A leucine on a loop of Caenorhabditis elegans exosome complex component CSL4 homolog (exos-1) sits at the centre of this site, with an arginine beside it and a lysine on the adjoining strand. The binder is an antibody Fv.

Target sequence: MLAETLVAPGDKVLDAIGEYRMGKGLYEANRRIFASVAGFVNVYGFRDKSDNLVQVIEVRRSEDQLDNELLPFHGAIVTAKVMAVGLRFAKCDIISIGDKVYKKRFSALLPKKKLRPLEPELSEPFKNFVRPNDYILAKVCEDAEIKDKFVLSIAEDELGVVLCRGRFGEPMQKVDWNTVVSTRTGKTEPRKMAKVPQKCTLPTQSVA

Starting design: VH: EVQLVQSGAEVKKPGESLKISCKASGYSFTSYWIGWVRQMPGKGLEWMGIIYPGDSDTNYAGKFKDQVTISADKSISTAYLQWSSLKASDTAMYYCARFYDNYYSYFDLWGQGTLVTVSS VL: DIQMTQSPSSLSASVGDRVTITCRASQSISSYLNWYQQKPGKAPKLLIYAASSLQSGVPSRFSGSGSGTDFTFTISSLQPEDIATYYCQQEYDYPYTFGQGTKVEIK

The predicted pose of the binder on its target:
Amino acid sequence: MLAETLVAPGDKVLDAIGEYRMGKGLYEANRRIFASVAGFVNVYGFRDKSDNLVQVIEVRRSEDQLDNELLPFHGAIVTAKVMAVGLRFAKCDIISIGDKVYKKRFSALLPKKKLRPLEPELSEPFKNFVRPNDYILAKVCEDAEIKDKFVLSIAEDELGVVLCRGRFGEPMQKVDWNTVVSTRTGKTEPRKMAKVPQKCTLPTQSVA
Amino acid sequence: EVQLVQSGAEVKKPGESLKISCKASGYSFTSYWIGWVRQMPGKGLEWMGIIYPGDSDTNYAGKFKDQVTISADKSISTAYLQWSSLKASDTAMYYCARFYDNYYSYFDLWGQGTLVTVSS
Amino acid sequence: DIQMTQSPSSLSASVGDRVTITCRASQSISSYLNWYQQKPGKAPKLLIYAASSLQSGVPSRFSGSGSGTDFTFTISSLQPEDIATYYCQQEYDYPYTFGQGTKVEIK
Repeated sequence: MLAETLVAPGDKVLDAIGEYRMGKGLYEANRRIFASVAGFVNVYGFRDKSDNLVQVIEVRRSEDQLDNELLPFHGAIVTAKVMAVGLRFAKCDIISIGDKVYKKRFSALLPKKKLRPLEPELSEPFKNFVRPNDYILAKVCEDAEIKDKFVLSIAEDELGVVLCRGRFGEPMQKVDWNTVVSTRTGKTEPRKMAKVPQKCTLPTQSVA
Repeated sequence: EVQLVQSGAEVKKPGESLKISCKASGYSFTSYWIGWVRQMPGKGLEWMGIIYPGDSDTNYAGKFKDQVTISADKSISTAYLQWSSLKASDTAMYYCARFYDNYYSYFDLWGQGTLVTVSS
Repeated sequence: DIQMTQSPSSLSASVGDRVTITCRASQSISSYLNWYQQKPGKAPKLLIYAASSLQSGVPSRFSGSGSGTDFTFTISSLQPEDIATYYCQQEYDYPYTFGQGTKVEIK
């Protein structure tokens, strides 16, 4: 139900924490991130008091799933799994709101026009943004034409792909906002990656 | 009431052009994809391509790209399949079908078919 | 492109028999699979979508199951009007390819 990445204590989860806040079930050693418990890797997001999106990576035990009776609502930040990529929509399952994982999945659509603030050109392949089995941070929104399913947006820079695997099941690493690289083959793939917002603090001391 | 009506059977010679039509009625033409499916004599169904009449977004299967043109005229609720130069291998039954595209997708409404025969 | 392989290519059965048709995808397609019926001389008709969901108005003797790469279509009790060719179609990724078809006849 959570991400398909099952880990055991001591397994490496990330080469670097990067843009995430470290959640439960993880520890850092030698600049790498490891699981401290057995479970499934999860990424979730929430907006802080300043309306900044905070992205958290964690390892959740399977018994930590709770029956969340609150339906996804307009404006909620959700974690969703991309199930298939169609012609005008990615077909997604909403798996959680924030840190609260649903027992049931909710069917949702991610329209092409909700991939970026400006609608992508018709010639731009939908697959450049998301692929099946990606996990995304998305905002629940409304659409004038789609009334029978939840509608998602990843248009904001902080929303988008947070976990993905390559064709051999290997973890993919973020290169930049639109590119991931296979840890196995070294080849790149396009994605719309979620950017982690950072508060700007003017440096008082230059790093040499 | 809700239907797709295709143009009649065609007998053509190799090298001739052809444009067959698929007229929709009883639903909002610009709100659904229309796809074309080929069935060669004695053979199965082949997905050729699809158009969204609302904005003319068009997608082809690789083997049909540059071999046919799919178009639509939303003022008369009609989709078209067009060849600039027919070949004998184009002999087949051609169906248009409405494609419902949502969380699950499928062809939920089919035209009666247009038989195209290309022989010298 | 995703290849869809049906088995058998044809079959003959008696009225009342249980009929089973299989469809295999060249890669995982989750449950994004449809089944169509095409009676002789007619356009195809959707029977099942999402691997197992029965379309409105379709008799309950038709059913589907499976996920991933292996799918099964079943007619629990074959009727004379079920003479047709049955096609699977994946709707996971375009082009939305069909299987080659299974022709069902009455003995």

All structures and changes in binding described here are computational predictions, not experimental observations. Antibody residues carry H: or L: for the heavy or light chain and are numbered sequentially along each; target residues have no prefix.

At the start, Leu87 is surrounded by H:Trp33, H:Ile50, H:Asn59, L:Tyr94 and L:Tyr96. Arg88 lies against H:Trp33 and H:Tyr52 and forms salt bridges with H:Asp55 and H:Asp57, while Lys91 pairs with H:Asp101 and L:Glu91.

The first variant combines L:S30Y with L:Y94T and is a far poorer predicted binder than the start. L:Ser30 has no lasting contact to lose, whereas L:Tyr94 in CDR-L3 leans on Leu87. The variant cannot be placed reliably on the target, so its contacts offer no explanation, and neither replacement is kept.

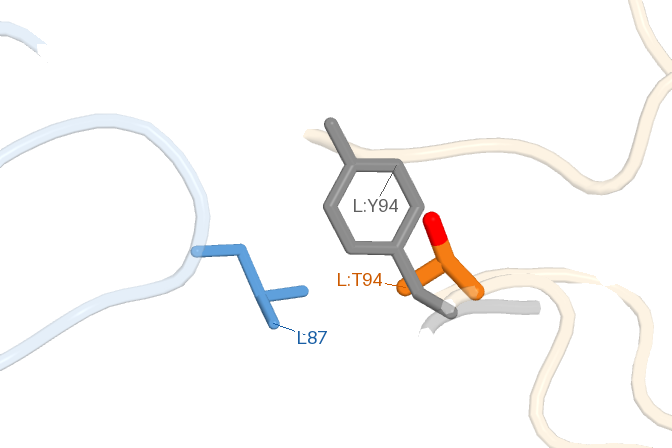
L:Y94T beside Leu87, with the old binder overlaid on the new pose, the old side chain in gray, the new in orange and the target in blue. Dashes in these pictures mark polar contacts in a single prediction; the text counts only contacts that most of the models share.

L:E91D alone leaves predicted binding about the same. Shortening this CDR-L3 acid by one methylene reduces its salt bridge with Lys91 to a glancing contact, and H:Asp101 comes away from Phe89. The lysine's other partners may cushion the loss. The start remains the running best.

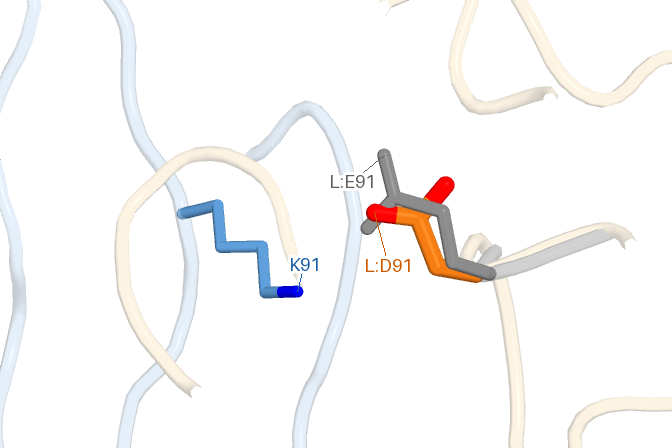
L:E91D with the target's Lys91.

Together, H:D55E, H:D57E, H:D101E and L:S53Y give a better predicted binder, which becomes the running best. In CDR-H2, H:Glu55 keeps the bridge to Arg88, but H:Glu57 loses its own and only grazes the target. L:53 stays out of contact. In CDR-H3, H:Glu101 gives up Lys91, hydrogen-bonds to the backbone of Leu87 and Arg88, and lies against both as well as Phe89. The extra reach plausibly lets the carboxylate grip this loop, though no single replacement can be credited.

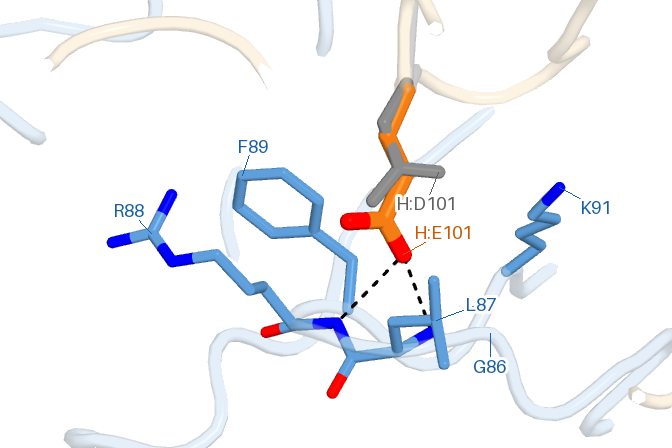
H:D101E with Gly86, Leu87, Arg88, Phe89 and Lys91.

With H:W33L, H:F99I, H:E101L and L:Y96L, the result is a far poorer predicted binder, and it is dropped. In the running best, all four positions meet Leu87, H:Phe99 only lightly. No trustworthy pose emerges for the variant. Aliphatic side chains might seem natural partners for a leucine, but removing three aromatic side chains and the backbone-binding carboxylate probably spoils the fit around it.

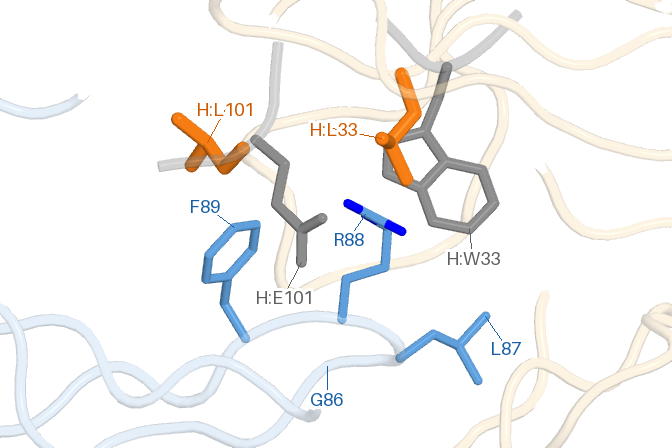
H:E101L and H:W33L with Gly86, Leu87, Arg88 and Phe89.

A variant carrying H:W33F, H:E57M and H:N102Y is a poorer predicted binder than the running best. Locally it looks sound: H:Phe33 still covers Leu87 and Arg88, and H:Met57 settles against both. Where H:Asn102 skimmed the surface, H:Tyr102 meets Leu109, Ile146 and Lys149, hydrogen-bonds to Asp148 and makes a backbone hydrogen bond with Lys91. Elsewhere, however, L:Tyr96 leaves Leu87 and H:Glu55 approaches the like-charged Glu119. Those costs, or the smaller ring at H:33, may outweigh the added contacts, and the set is discarded.

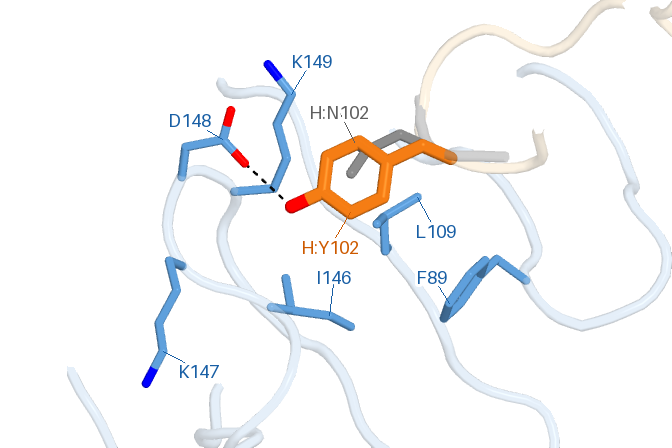
H:N102Y among Phe89, Leu109, Ile146, Lys147, Asp148 and Lys149.

Next, H:L109Y, L:S28D, L:D93E and L:Y94L make a slightly better predicted binder, and all four carry forward. The first two positions make no persistent contact before or after. L:Glu93 loses the aspartate's salt bridge to Lys127, while L:Leu94 takes the tyrosine's place against Leu87. These contacts do not account for the small gain, but they suggest that L:94 needs no ring.

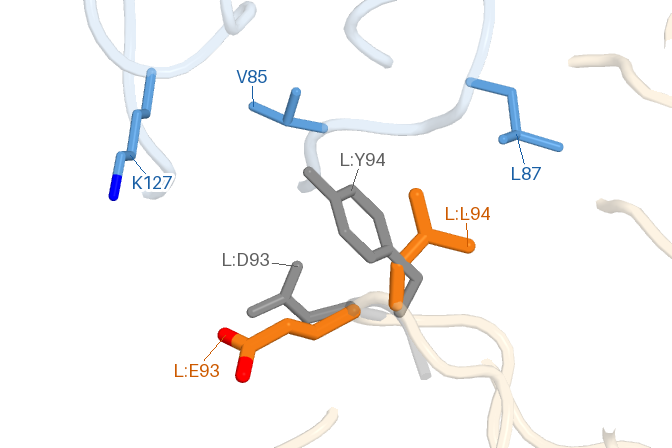
L:Y94L and L:D93E with Val85, Leu87 and Lys127.

Applying H:E55D, H:E57D and L:Q55E yields a comparable predicted binder. In the current running best, H:Glu55 rests on Leu122 rather than pairing with Arg88, and aspartate restores that bridge. Meanwhile H:Asp57 loses the glutamate's faint contacts, L:Tyr32 separates from Lys91, and L:55 remains unengaged. Gains and losses may cancel, and the running best stands.

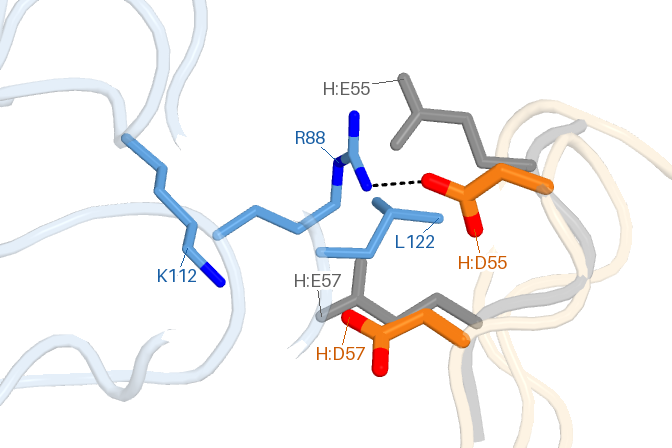
H:E55D and H:E57D with Arg88, Lys112 and Leu122.

L:E91D, now on this newer background, is neither a better nor a poorer predicted binder to any clear degree, and is not kept. The shorter acid lets go of Lys91, H:Tyr103 loses its backbone hydrogen bond to that lysine, and H:Glu55 nears Glu121. Since this variant also sheds the L:Glu91 bridge without evident cost, that pair seems dispensable.

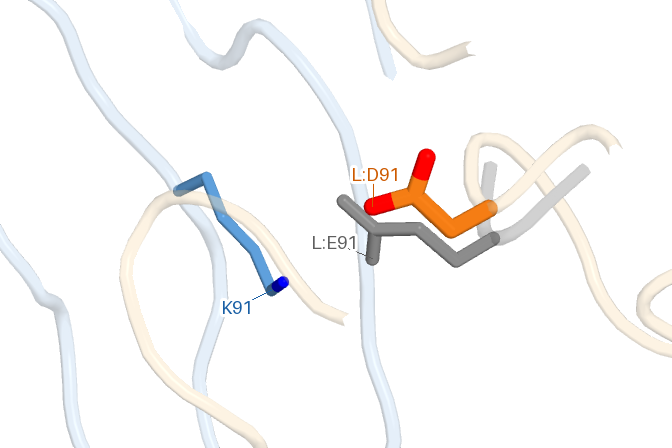
L:E91D shown alongside Lys91.

The pair L:S52D and L:L94T gives an essentially equivalent predicted binder, leaving the running best in place. L:52 in CDR-L2 does not engage the target, and threonine contacts Leu87 as leucine does, presumably through its methyl group. This tolerance points to L:S30Y as the likelier trouble in the first variant, although the backgrounds differ.

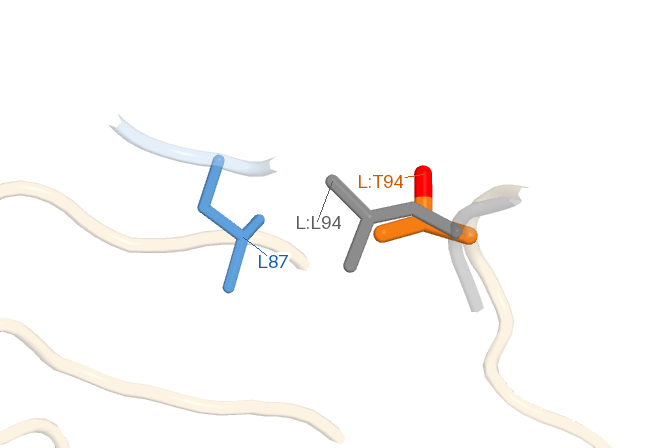
L:L94T beside Leu87.

H:E55D and H:E57D by themselves produce little change in predicted binding and are set aside. H:Asp55 trades Leu122 for a salt bridge with Arg88, and H:Asp57 sits against Leu122, which the glutamate only brushed. Regaining the bridge evidently brings little here, perhaps because pairing surface charges means stripping water from both.

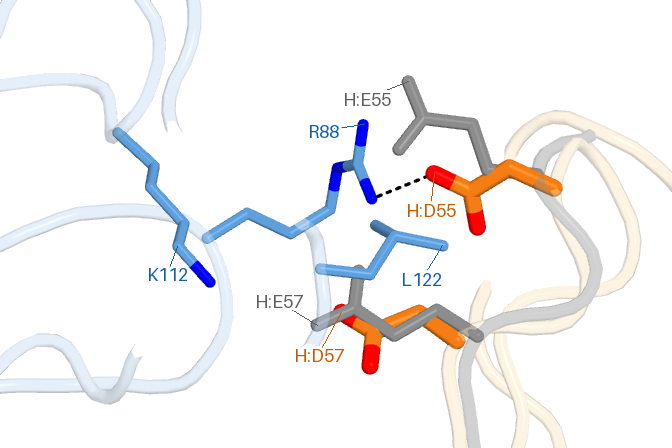
H:E57D and H:E55D near Arg88, Lys112 and Leu122.

Combining L:Y53S with L:L94T results in a predicted binder on a par with the running best, which stays. Neither tyrosine nor serine at L:53 holds a contact, and L:Thr94 again meets Leu87. So L:Tyr53 probably contributed little to the variant that introduced it.

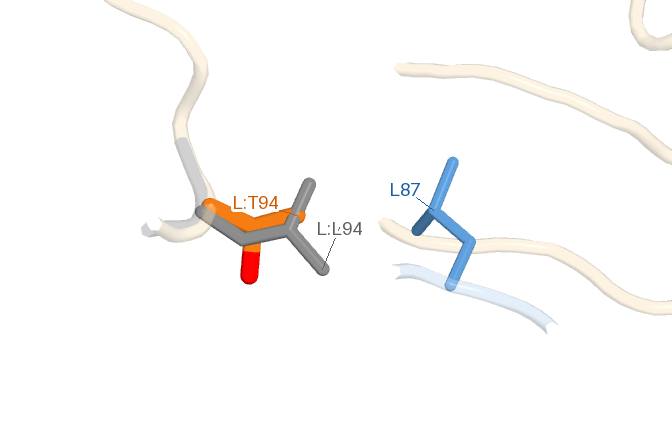
L:L94T and the target's Leu87.

The variant with H:E55D, L:Y53S, L:S56E and L:L94T is a slightly better predicted binder and takes over as the running best. H:Asp55 now bridges to Arg88 while retaining Leu122, which H:Glu57 also reaches. L:Thr94 stays on Leu87, and both CDR-L2 positions remain clear of the target. A short acid at H:55 with a long one at H:57 may suit this corner, but the gain is small and belongs to the whole set.

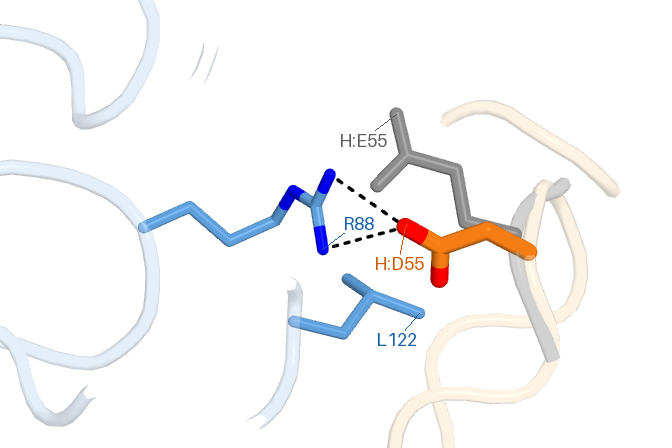
H:E55D with Arg88 and Leu122.

The single replacement H:Y52T makes a poorer predicted binder and is rejected. The CDR-H2 tyrosine lies against Arg88, whereas threonine makes no stable contact. Both H:Asp55 and H:Glu57 lose their bridges to the arginine, which pairs with H:Glu101 instead, and H:Glu57 also leaves Leu122. The ring likely holds Arg88 where the two acids can reach it.

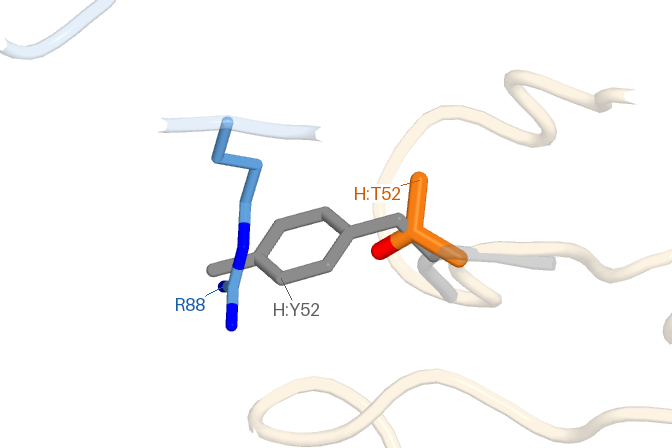
H:Y52T next to Arg88.

With L:Y92F, predicted binding is much the same, and the tyrosine stays. Phenylalanine at this CDR-L3 position covers Ala84 and Pro132 just as tyrosine does, suggesting that the hydroxyl adds little. Elsewhere, H:Tyr103 picks up Cys92 and H:Glu57 slips off Leu122.

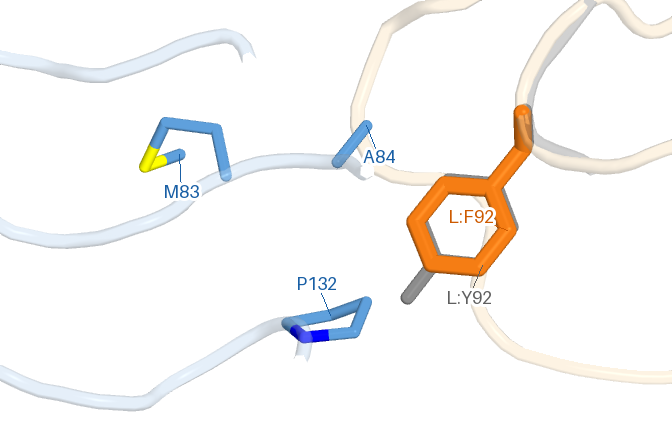
L:Y92F with Met83, Ala84 and Pro132.

The best design overall is thus the one completed by H:E55D, L:Y53S, L:S56E and L:L94T. It is a far better predicted binder than the start, with a confidently modelled interface. Because H:55 and L:53 have reverted, its net replacements are H:D57E, H:D101E, H:L109Y, L:S28D, L:S56E, L:D93E and L:Y94T.

Its sequence: VH: EVQLVQSGAEVKKPGESLKISCKASGYSFTSYWIGWVRQMPGKGLEWMGIIYPGDSETNYAGKFKDQVTISADKSISTAYLQWSSLKASDTAMYYCARFYENYYSYFDYWGQGTLVTVSS VL: DIQMTQSPSSLSASVGDRVTITCRASQDISSYLNWYQQKPGKAPKLLIYAASSLQEGVPSRFSGSGSGTDFTFTISSLQPEDIATYYCQQEYETPYTFGQGTKVEIK

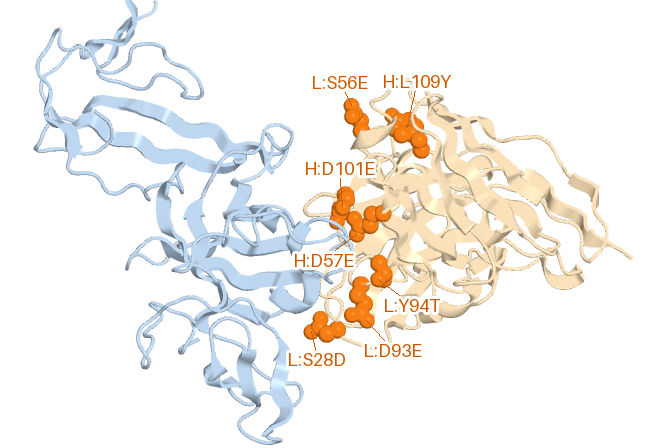
The whole final complex, with the target in pale blue, the binder in pale orange and side chains that differ from the start as orange spheres.

The predictions favor a binder that encloses Leu87 and Arg88. Around the leucine, that means aromatics at H:33, H:99 and L:96, and a glutamate at H:101 long enough to reach the loop's backbone, though these positions are only ever changed in groups. At L:94, leucine or threonine suffices. Arg88 is best served by the ring of H:Tyr52 with acids at H:55 and H:57, whose lengths matter little.

On the neighboring strands, Lys91 is held by H:Tyr103, H:Ser105 and L:Tyr32, none of them varied, and by L:Glu91, which tolerates shortening. Either tyrosine or phenylalanine at L:92 suits Ala84 and Pro132. The predictions argue against replacing the H:52 ring with a small side chain, against swapping the aromatics and glutamate around Leu87 wholesale for aliphatic residues, against the combination of H:W33F, H:E57M and H:N102Y, and, more tentatively, against a bulky residue at L:30.